The starting design is an 84-residue minibinder with four helices, set against an ImmA/IrrE family metallo-endopeptidase from Cyanophyceae.

Target sequence: MEWQAQYFASCLLMPKHILEEKRYKYDLTNWKDLYKMKDEFGVTISNLVHRLKSLNWIVHDPNSKQIYLGEAVPSRKKE

Starting binder: MSEAEAVRIFRRVFSSRRWRRLLRRFLRIKRRFLEERGISYSPEELFSYALEALREAAEEIPDSVLGRVFLRRSAPRLREILSQ

Predicted starting complex, target first:
Amino acid sequence: MEWQAQYFASCLLMPKHILEEKRYKYDLTNWKDLYKMKDEFGVTISNLVHRLKSLNWIVHDPNSKQIYLGEAVPSRKKE
Amino acid sequence: MSEAEAVRIFRRVFSSRRWRRLLRRFLRIKRRFLEERGISYSPEELFSYALEALREAAEEIPDSVLGRVFLRRSAPRLREILSQ
Repeated sequence: MEWQAQYFASCLLMPKHILEEKRYKYDLTNWKDLYKMKDEFGVTISNLVHRLKSLNWIVHDPNSKQIYLGEAVPSRKKE
Repeated sequence: MSEAEAVRIFRRVFSSRRWRRLLRRFLRIKRRFLEERGISYSPEELFSYALEALREAAEEIPDSVLGRVFLRRSAPRLREILSQ
């Protein structure tokens, strides 16, 4: 259950509604864009990747450089 | 789980200093977000926005008892920080 305390901290630092607002600015399959994005939240790249995986916004195998969009990723289109 | 168990988990993971530091980081992110959009806010409005975000984070926690404990213990600390 201690993982849920750490998950709560992640949700607090990277709130979903703020991630959704920032979504349109970044290509989530591009490492350079993810590094820029994590700086906006003041977290590590590992923190951000884990958060995005938990939201099912990305799929990333730690043994690979490749990042793919997950089923829950919001549209990139700004409206 | 019981509330006593949830409180023990909270205390094990979060020292008072770590928790305060986390909430300050969270507030910095929230302030930055509002200011990037040109949104004015009073201290009361910032607390209200922050409290809503705390509630949303607590609702992402699978165990509802643990989520409620996290929310209950965070909200007063948040107000304390904002009143400094």

None of these binders has been made or assayed, so every structure and binding effect is a prediction.

The binder gathers around a target helix bearing Phe8, Ala9, Cys11, Leu12 and Leu13. Binder helix 2 runs along one side and continues to the target's His17, Ile18, Glu21 and Lys22. Helix 3 covers target Phe8, Cys11 and Leu12, while helices 1 and 4 sit near the target's N-terminus. This design is the current lead, and each new design is built on whichever one holds that place.

Problem. What does V13W+E56Y, in binder helices 1 and 3, do to predicted binding?

Solution. Computed binding goes down. Val13 rests against target Glu2 and Ala5, whereas the bulkier tryptophan meets Ala5 and Gln6. Tyr56 leans on target His17 but lacks the hydrogen bond that Glu56 makes there. The salt bridge from binder Arg37 to target Glu21 also disappears. The added aromatic surface apparently fails to repay the lost polar contacts.

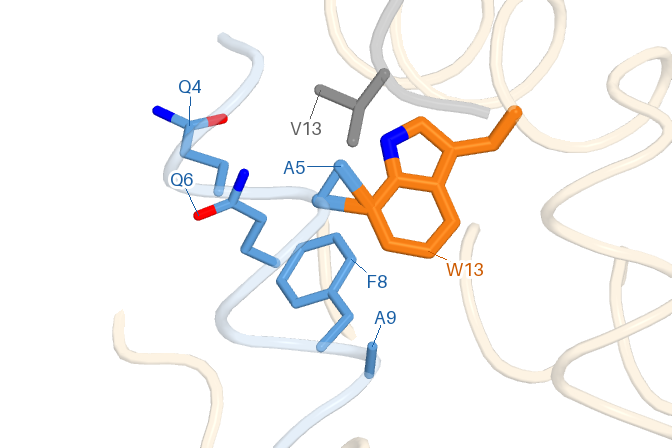
V13W near target Ala5 and Gln6, with the old binder laid onto the new pose; the old side chain is gray, the new one orange and the target blue. These views use one predicted model apiece and draw its polar contacts as dashes; the text follows the consensus of the predictions, so the two can differ.

Problem. How does I29W+R32Q, both in helix 2, compare with the current lead?

Solution. The predicted effect is negative. Ile29 lies against target Leu13 and Phe41; tryptophan keeps Phe41 and reaches Pro15 and Ile18, but leaves Leu13. Gln32 gives up arginine's marginal contact with target Glu40, and binder Glu36 loses its salt bridge to target Lys22. Either the hydrophobic fit or the charge pairing could be responsible.

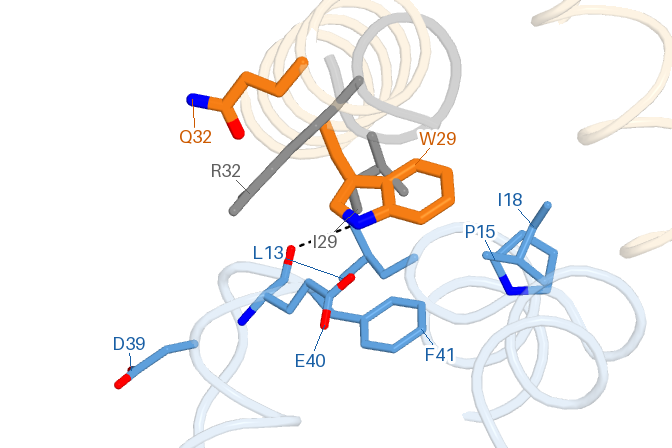
I29W+R32Q with target Leu13, Pro15, Ile18, Glu40 and Phe41.

Problem. What follows from F26L+R37A+A58E+I61L?

Solution. Predicted binding is greatly reduced, and the binder has no reliable placement, so only the old contacts can guide us. Phe26 covers target Leu12, Arg37 pairs with target Glu21, and Ala58 and Ile61 lie by target Phe8. Putting a carboxylate beside that aromatic ring may be costly, but the other edits could matter as much.

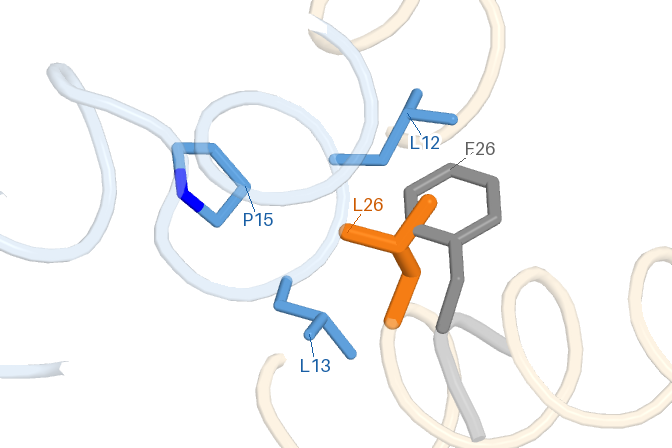
F26L with target Leu12, Leu13 and Pro15.

Problem. What about F26E+L66A, in helices 2 and 4?

Solution. This pair is predicted to destabilize the complex severely, leaving the binding mode uncertain. Glutamate brings a charge to where Phe26 meets target Leu12, and alanine shortens the side chain that rests on target Gln4. Burying an unpaired charge is generally expensive, which is one plausible explanation.

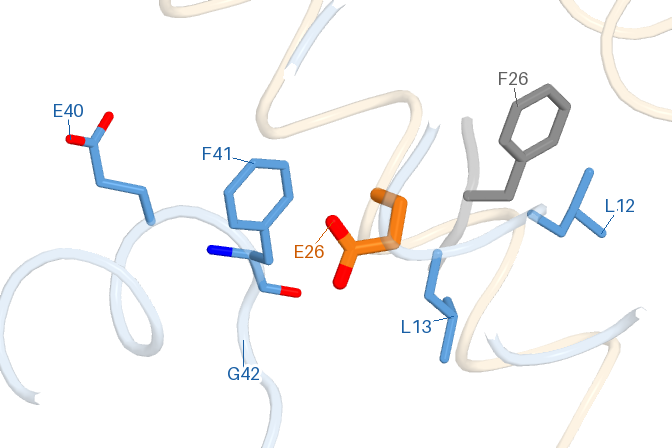
F26E near target Leu12 and Leu13, with the variant laid onto the earlier design's pose.

Problem. Suppose we make L22Y+P62N+D63T, in helix 2 and the loop after helix 3. What happens?

Solution. Computed binding falls steeply, and no dependable arrangement emerges. Leu22 nestles among target Ala9, Leu12 and Leu13, where tyrosine may be too large. Pro62 contacts target Trp3 and Gln4, and the backbone of Asp63 hydrogen-bonds to that glutamine, so replacing both could also reshape the loop.

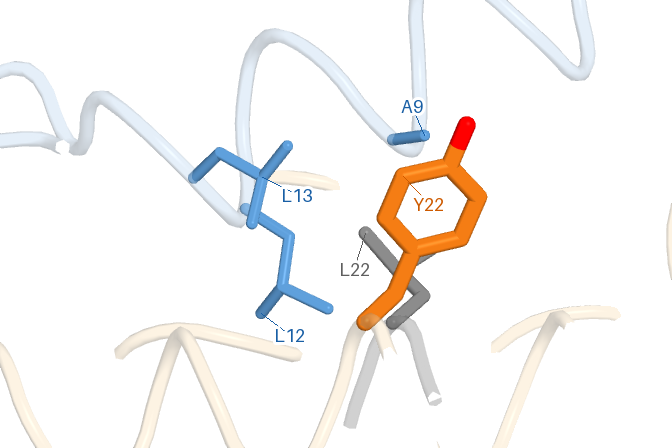
L22Y with target Ala9, Leu12 and Leu13.

Problem. How does the complex respond to F26I+A57G+A58G+E60H?

Solution. The predicted effect is strongly negative, with the binder's position unresolved. Besides changing the partner of target Leu12 at position 26, this design removes the Ala57 methyl that fits against target Phe8, Cys11 and Leu12. Consecutive glycines may loosen helix 3, and histidine cannot reproduce the salt bridge from Glu60 to target Arg51.

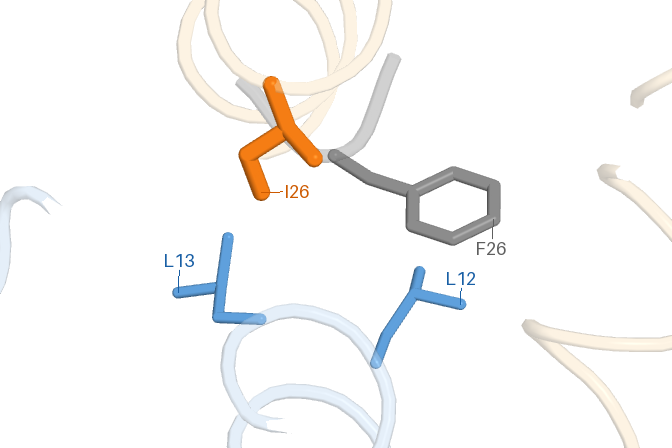
F26I near target Leu12 and Leu13, with the variant laid onto the earlier design's pose.

Problem. Where does F26S+K30W+Y49R leave us?

Solution. Predicted binding is improved, and this design becomes the current lead. Ser26 still touches target Leu12 and adds a hydrogen bond to its backbone, which phenylalanine's side chain cannot make. Trp30 trades lysine's hydrogen bond to target His17 for a broad contact over Pro15, His17 and Ile18. Arg49 only grazes that histidine.

The new contacts at positions 26 and 30 probably outweigh the loss of the links from binder Glu36 to target Lys22 and from binder Glu56 to target His17. Glu36 also ceases to sit near the like-charged target Glu40. No edit is tested alone, so the credit is shared.

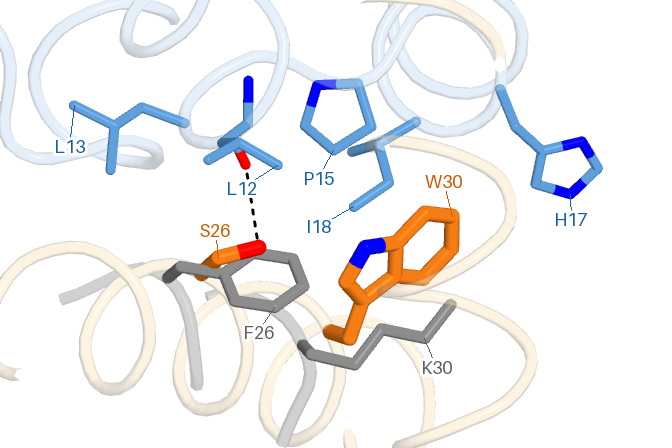
K30W and F26S with target Leu12, Pro15, His17 and Ile18.

Problem. Starting from this lead, what does F14L+I29R+L66V+S74R do?

Solution. Computed binding drops sharply, and the model cannot settle on a placement. Arg29 puts a charge where isoleucine meets the hydrophobic target Leu13 and Phe41, a likely mismatch. The side chains facing target Ala5 and Gln4, at positions 14 and 66, both shrink, and Arg74 introduces another charge near target Phe8.

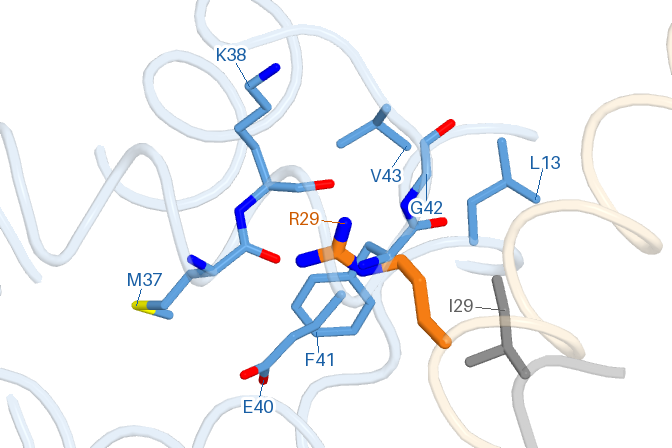
I29R near target Leu13 and Phe41, with the variant laid onto the earlier design's pose.

Problem. What is the effect of M1G+A53S+S64R+P76R?

Solution. These edits are predicted to stabilize the complex, and all pass into the current lead. The contacts do not explain why. Ser53 brushes target Leu12 and Pro15 just as alanine does, and the other positions have no lasting target contact before or after. Removing a proline from helix 4 might help the binder's own fold, but that is conjecture.

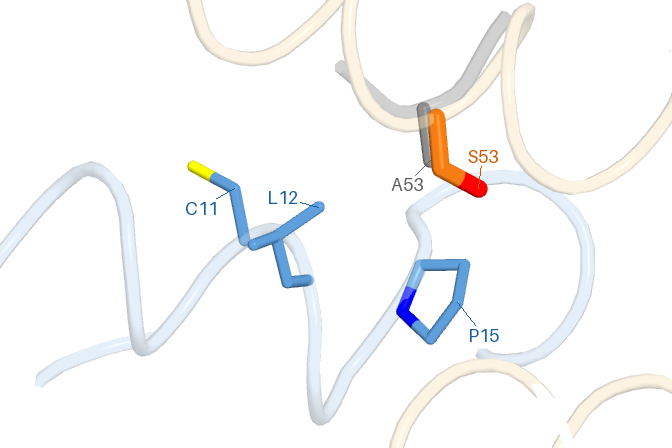
A53S with target Cys11, Leu12 and Pro15.

Problem. How does R12K+S53Y+I61L+L71H fare?

Solution. Predicted binding is much reduced, with no trustworthy bound structure. Tyrosine may not fit where Ser53 sits beside target Leu12 and Pro15. Leu61 changes the shape presented to target Gln4 and Phe8, while His71 adds polarity near that ring. Arg12 has only a faint contact with target Glu2 to lose.

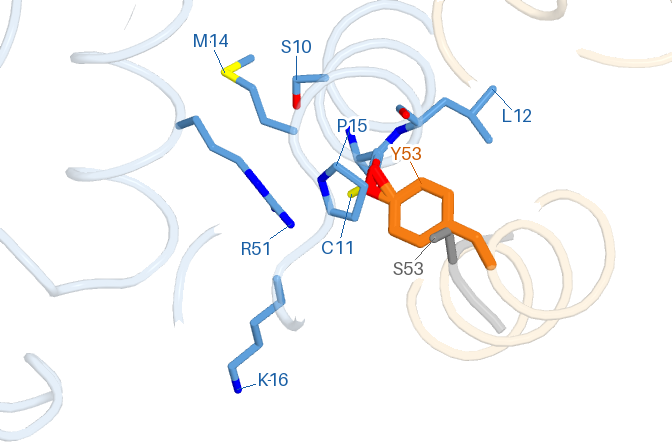
S53Y with target Cys11, Leu12, Pro15 and Lys16.

Problem. What comes of F14L+F33I+E60L?

Solution. Computed binding goes down a long way. Leu14 loses phenylalanine's contact with target Ala5. Phe33 spans target His17, Ile18 and Glu21, but isoleucine reaches only Ile18, and binder Trp30 slips off His17. Leu60 gains target Phe8 while forfeiting glutamate's hydrogen bond to Tyr7. Together, these changes suggest an interface thinned in several places.

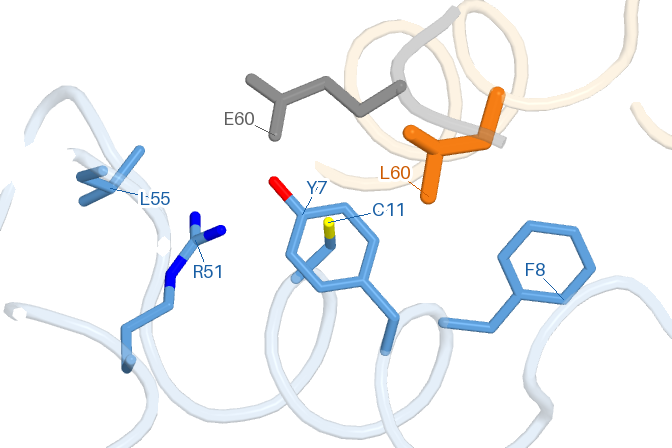
E60L with target Tyr7, Phe8, Cys11 and Arg51.

Problem. And R37Q+A58F, in helices 2 and 3?

Solution. The predicted effect is positive, making this the current lead. Ala58 hardly reaches target Phe8, whereas phenylalanine packs against it. Binder Phe14 shifts from target Ala5 onto Phe8 too, and the salt bridge between binder Glu36 and target Lys22 returns. Position 37 only skims target Glu21 with either side chain. Fuller enclosure of Phe8 is the likelier explanation, though the edits are not separated.

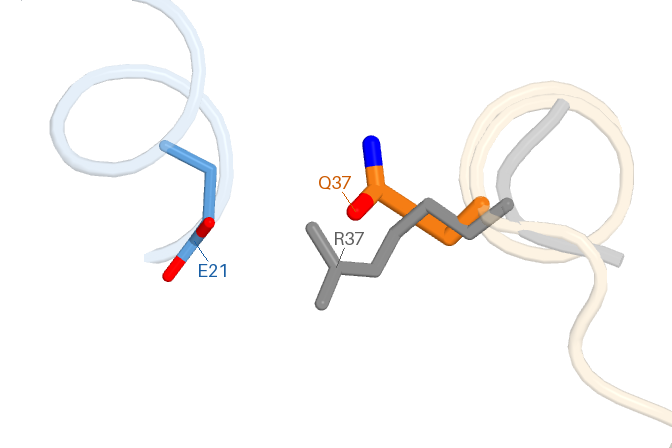
R37Q with target Glu21.

Problem. What happens with F33L+E52I+F58L?

Solution. A large destabilization of the complex is predicted. Leu58 makes only glancing contact with target Phe8. Leu33 keeps target Ile18 and Glu21, though with a smaller side chain, and position 52 stays marginal to target His17. A new hydrogen bond from binder Gln37 to target Glu21 does not rescue the design. Reduced aromatic packing is a reasonable suspect.

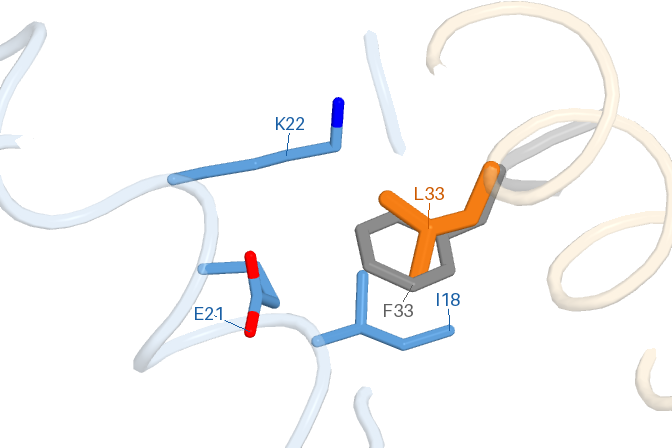
F33L with target Ile18, Glu21 and Lys22.

Problem. What do we get from E52R+S53P+E56R, all in helix 3?

Solution. Computed binding plunges, and the binder's placement becomes unreliable. In the current lead, Glu56 touches target Cys11, hydrogen-bonds to the backbone of Lys16 and forms a salt bridge with Arg51. Arginine would turn that attraction into repulsion, and Arg52 adds more positive charge nearby. Proline may also kink the helix where Ser53 meets target Leu12.

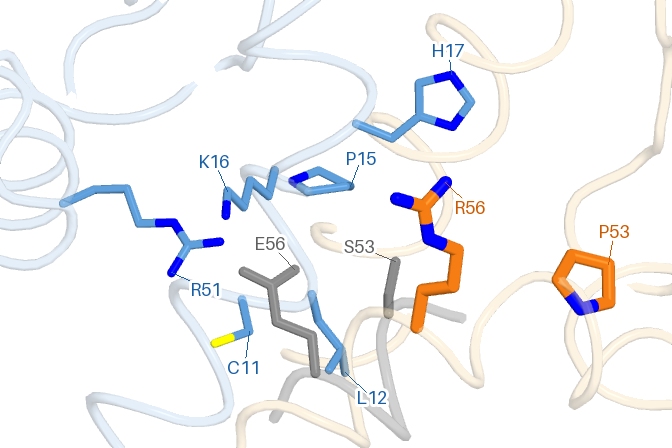
E56R and S53P near target Cys11, Leu12, Lys16 and Arg51, with the variant laid onto the earlier design's pose.

Problem. How does S26A+R49E+L54M+E60V compare?

Solution. Predicted binding is reduced by a wide margin. Ala26 still touches target Leu12 but has no hydroxyl to bond to its backbone. Met54 keeps Leu12 and adds target Phe8, Val60 stays against target Tyr7, and position 49 remains peripheral. Binder Glu56 loses target Cys11. The missing hydrogen bond may matter, although these modest contact changes do not fully explain so large a drop.

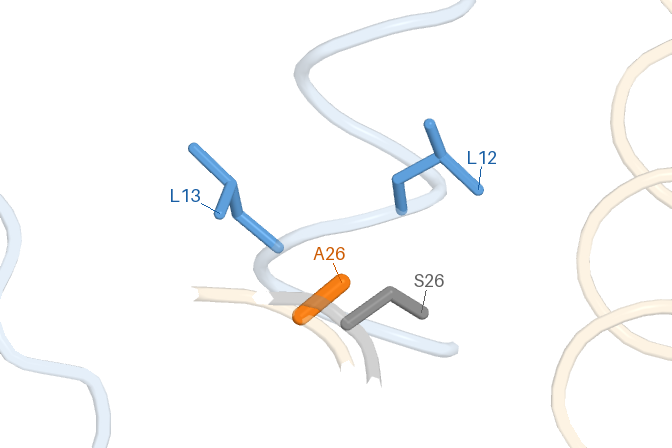
S26A with target Leu12 and Leu13.

Problem. What is predicted for W30Y+R32H+R49D+A57V?

Solution. The predicted effect is heavily negative, and no convincing complex forms in the model. Tyrosine offers less surface than Trp30 to target Pro15, His17 and Ile18. Branched valine may crowd target Phe8 and Cys11, where Ala57 fits, and it suits a helix less well. Positions 32 and 49 have only slight contacts to lose.

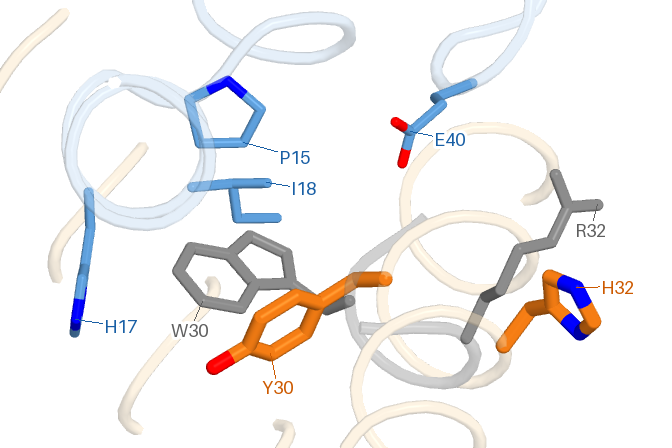
W30Y and R32H near target Pro15, His17, Ile18 and Glu40, with the variant laid onto the earlier design's pose.

The best design overall therefore carries M1G+F26S+K30W+R37Q+Y49R+A53S+A58F+S64R+P76R. Its predicted binding is greatly improved over the start, and its interface is modelled with confidence.

Final binder: GSEAEAVRIFRRVFSSRRWRRLLRRSLRIWRRFLEEQGISYSPEELFSRALESLREAFEEIPDRVLGRVFLRRSARRLREILSQ

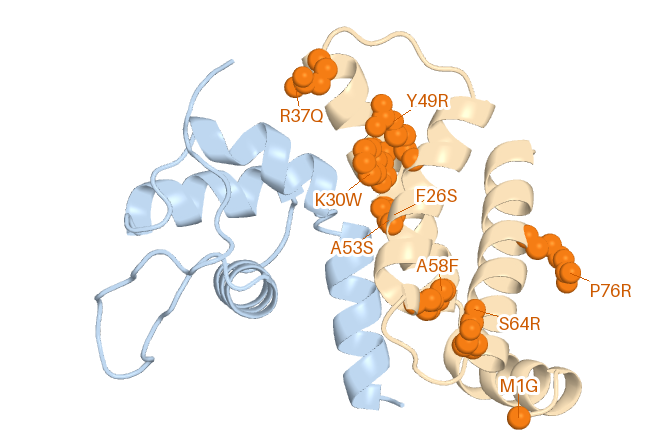
The whole final complex, with the target pale blue, the binder pale orange and side chains that differ from the start as orange spheres.

What does this target want? Since the edits all come in groups, each preference is an inference. The predictions favor hydrophobic cover for target Phe8, Leu12 and Leu13. Binder Phe14, Trp19, Phe58 and Ile61 surround Phe8, Leu54 lies on Leu12, and the aliphatic Leu22 and Ile29 lie on Leu13. Large aromatics, Trp30 and Phe33, suit the patch around target Pro15, His17 and Ile18, while small side chains suit binder positions 53 and 57.

The predictions also favor well-placed polar groups. Binder Ser26 and Arg25 bond to the target backbone at Leu12 and Gly42, and the acidic Glu56 and Glu36 pair with target Arg51 and Lys22. They disfavor designs that put charge at binder positions 26, 29 or 58, reverse it at 56, shrink the aromatic contacts, crowd the small positions, or bring proline or glycines into helix 3.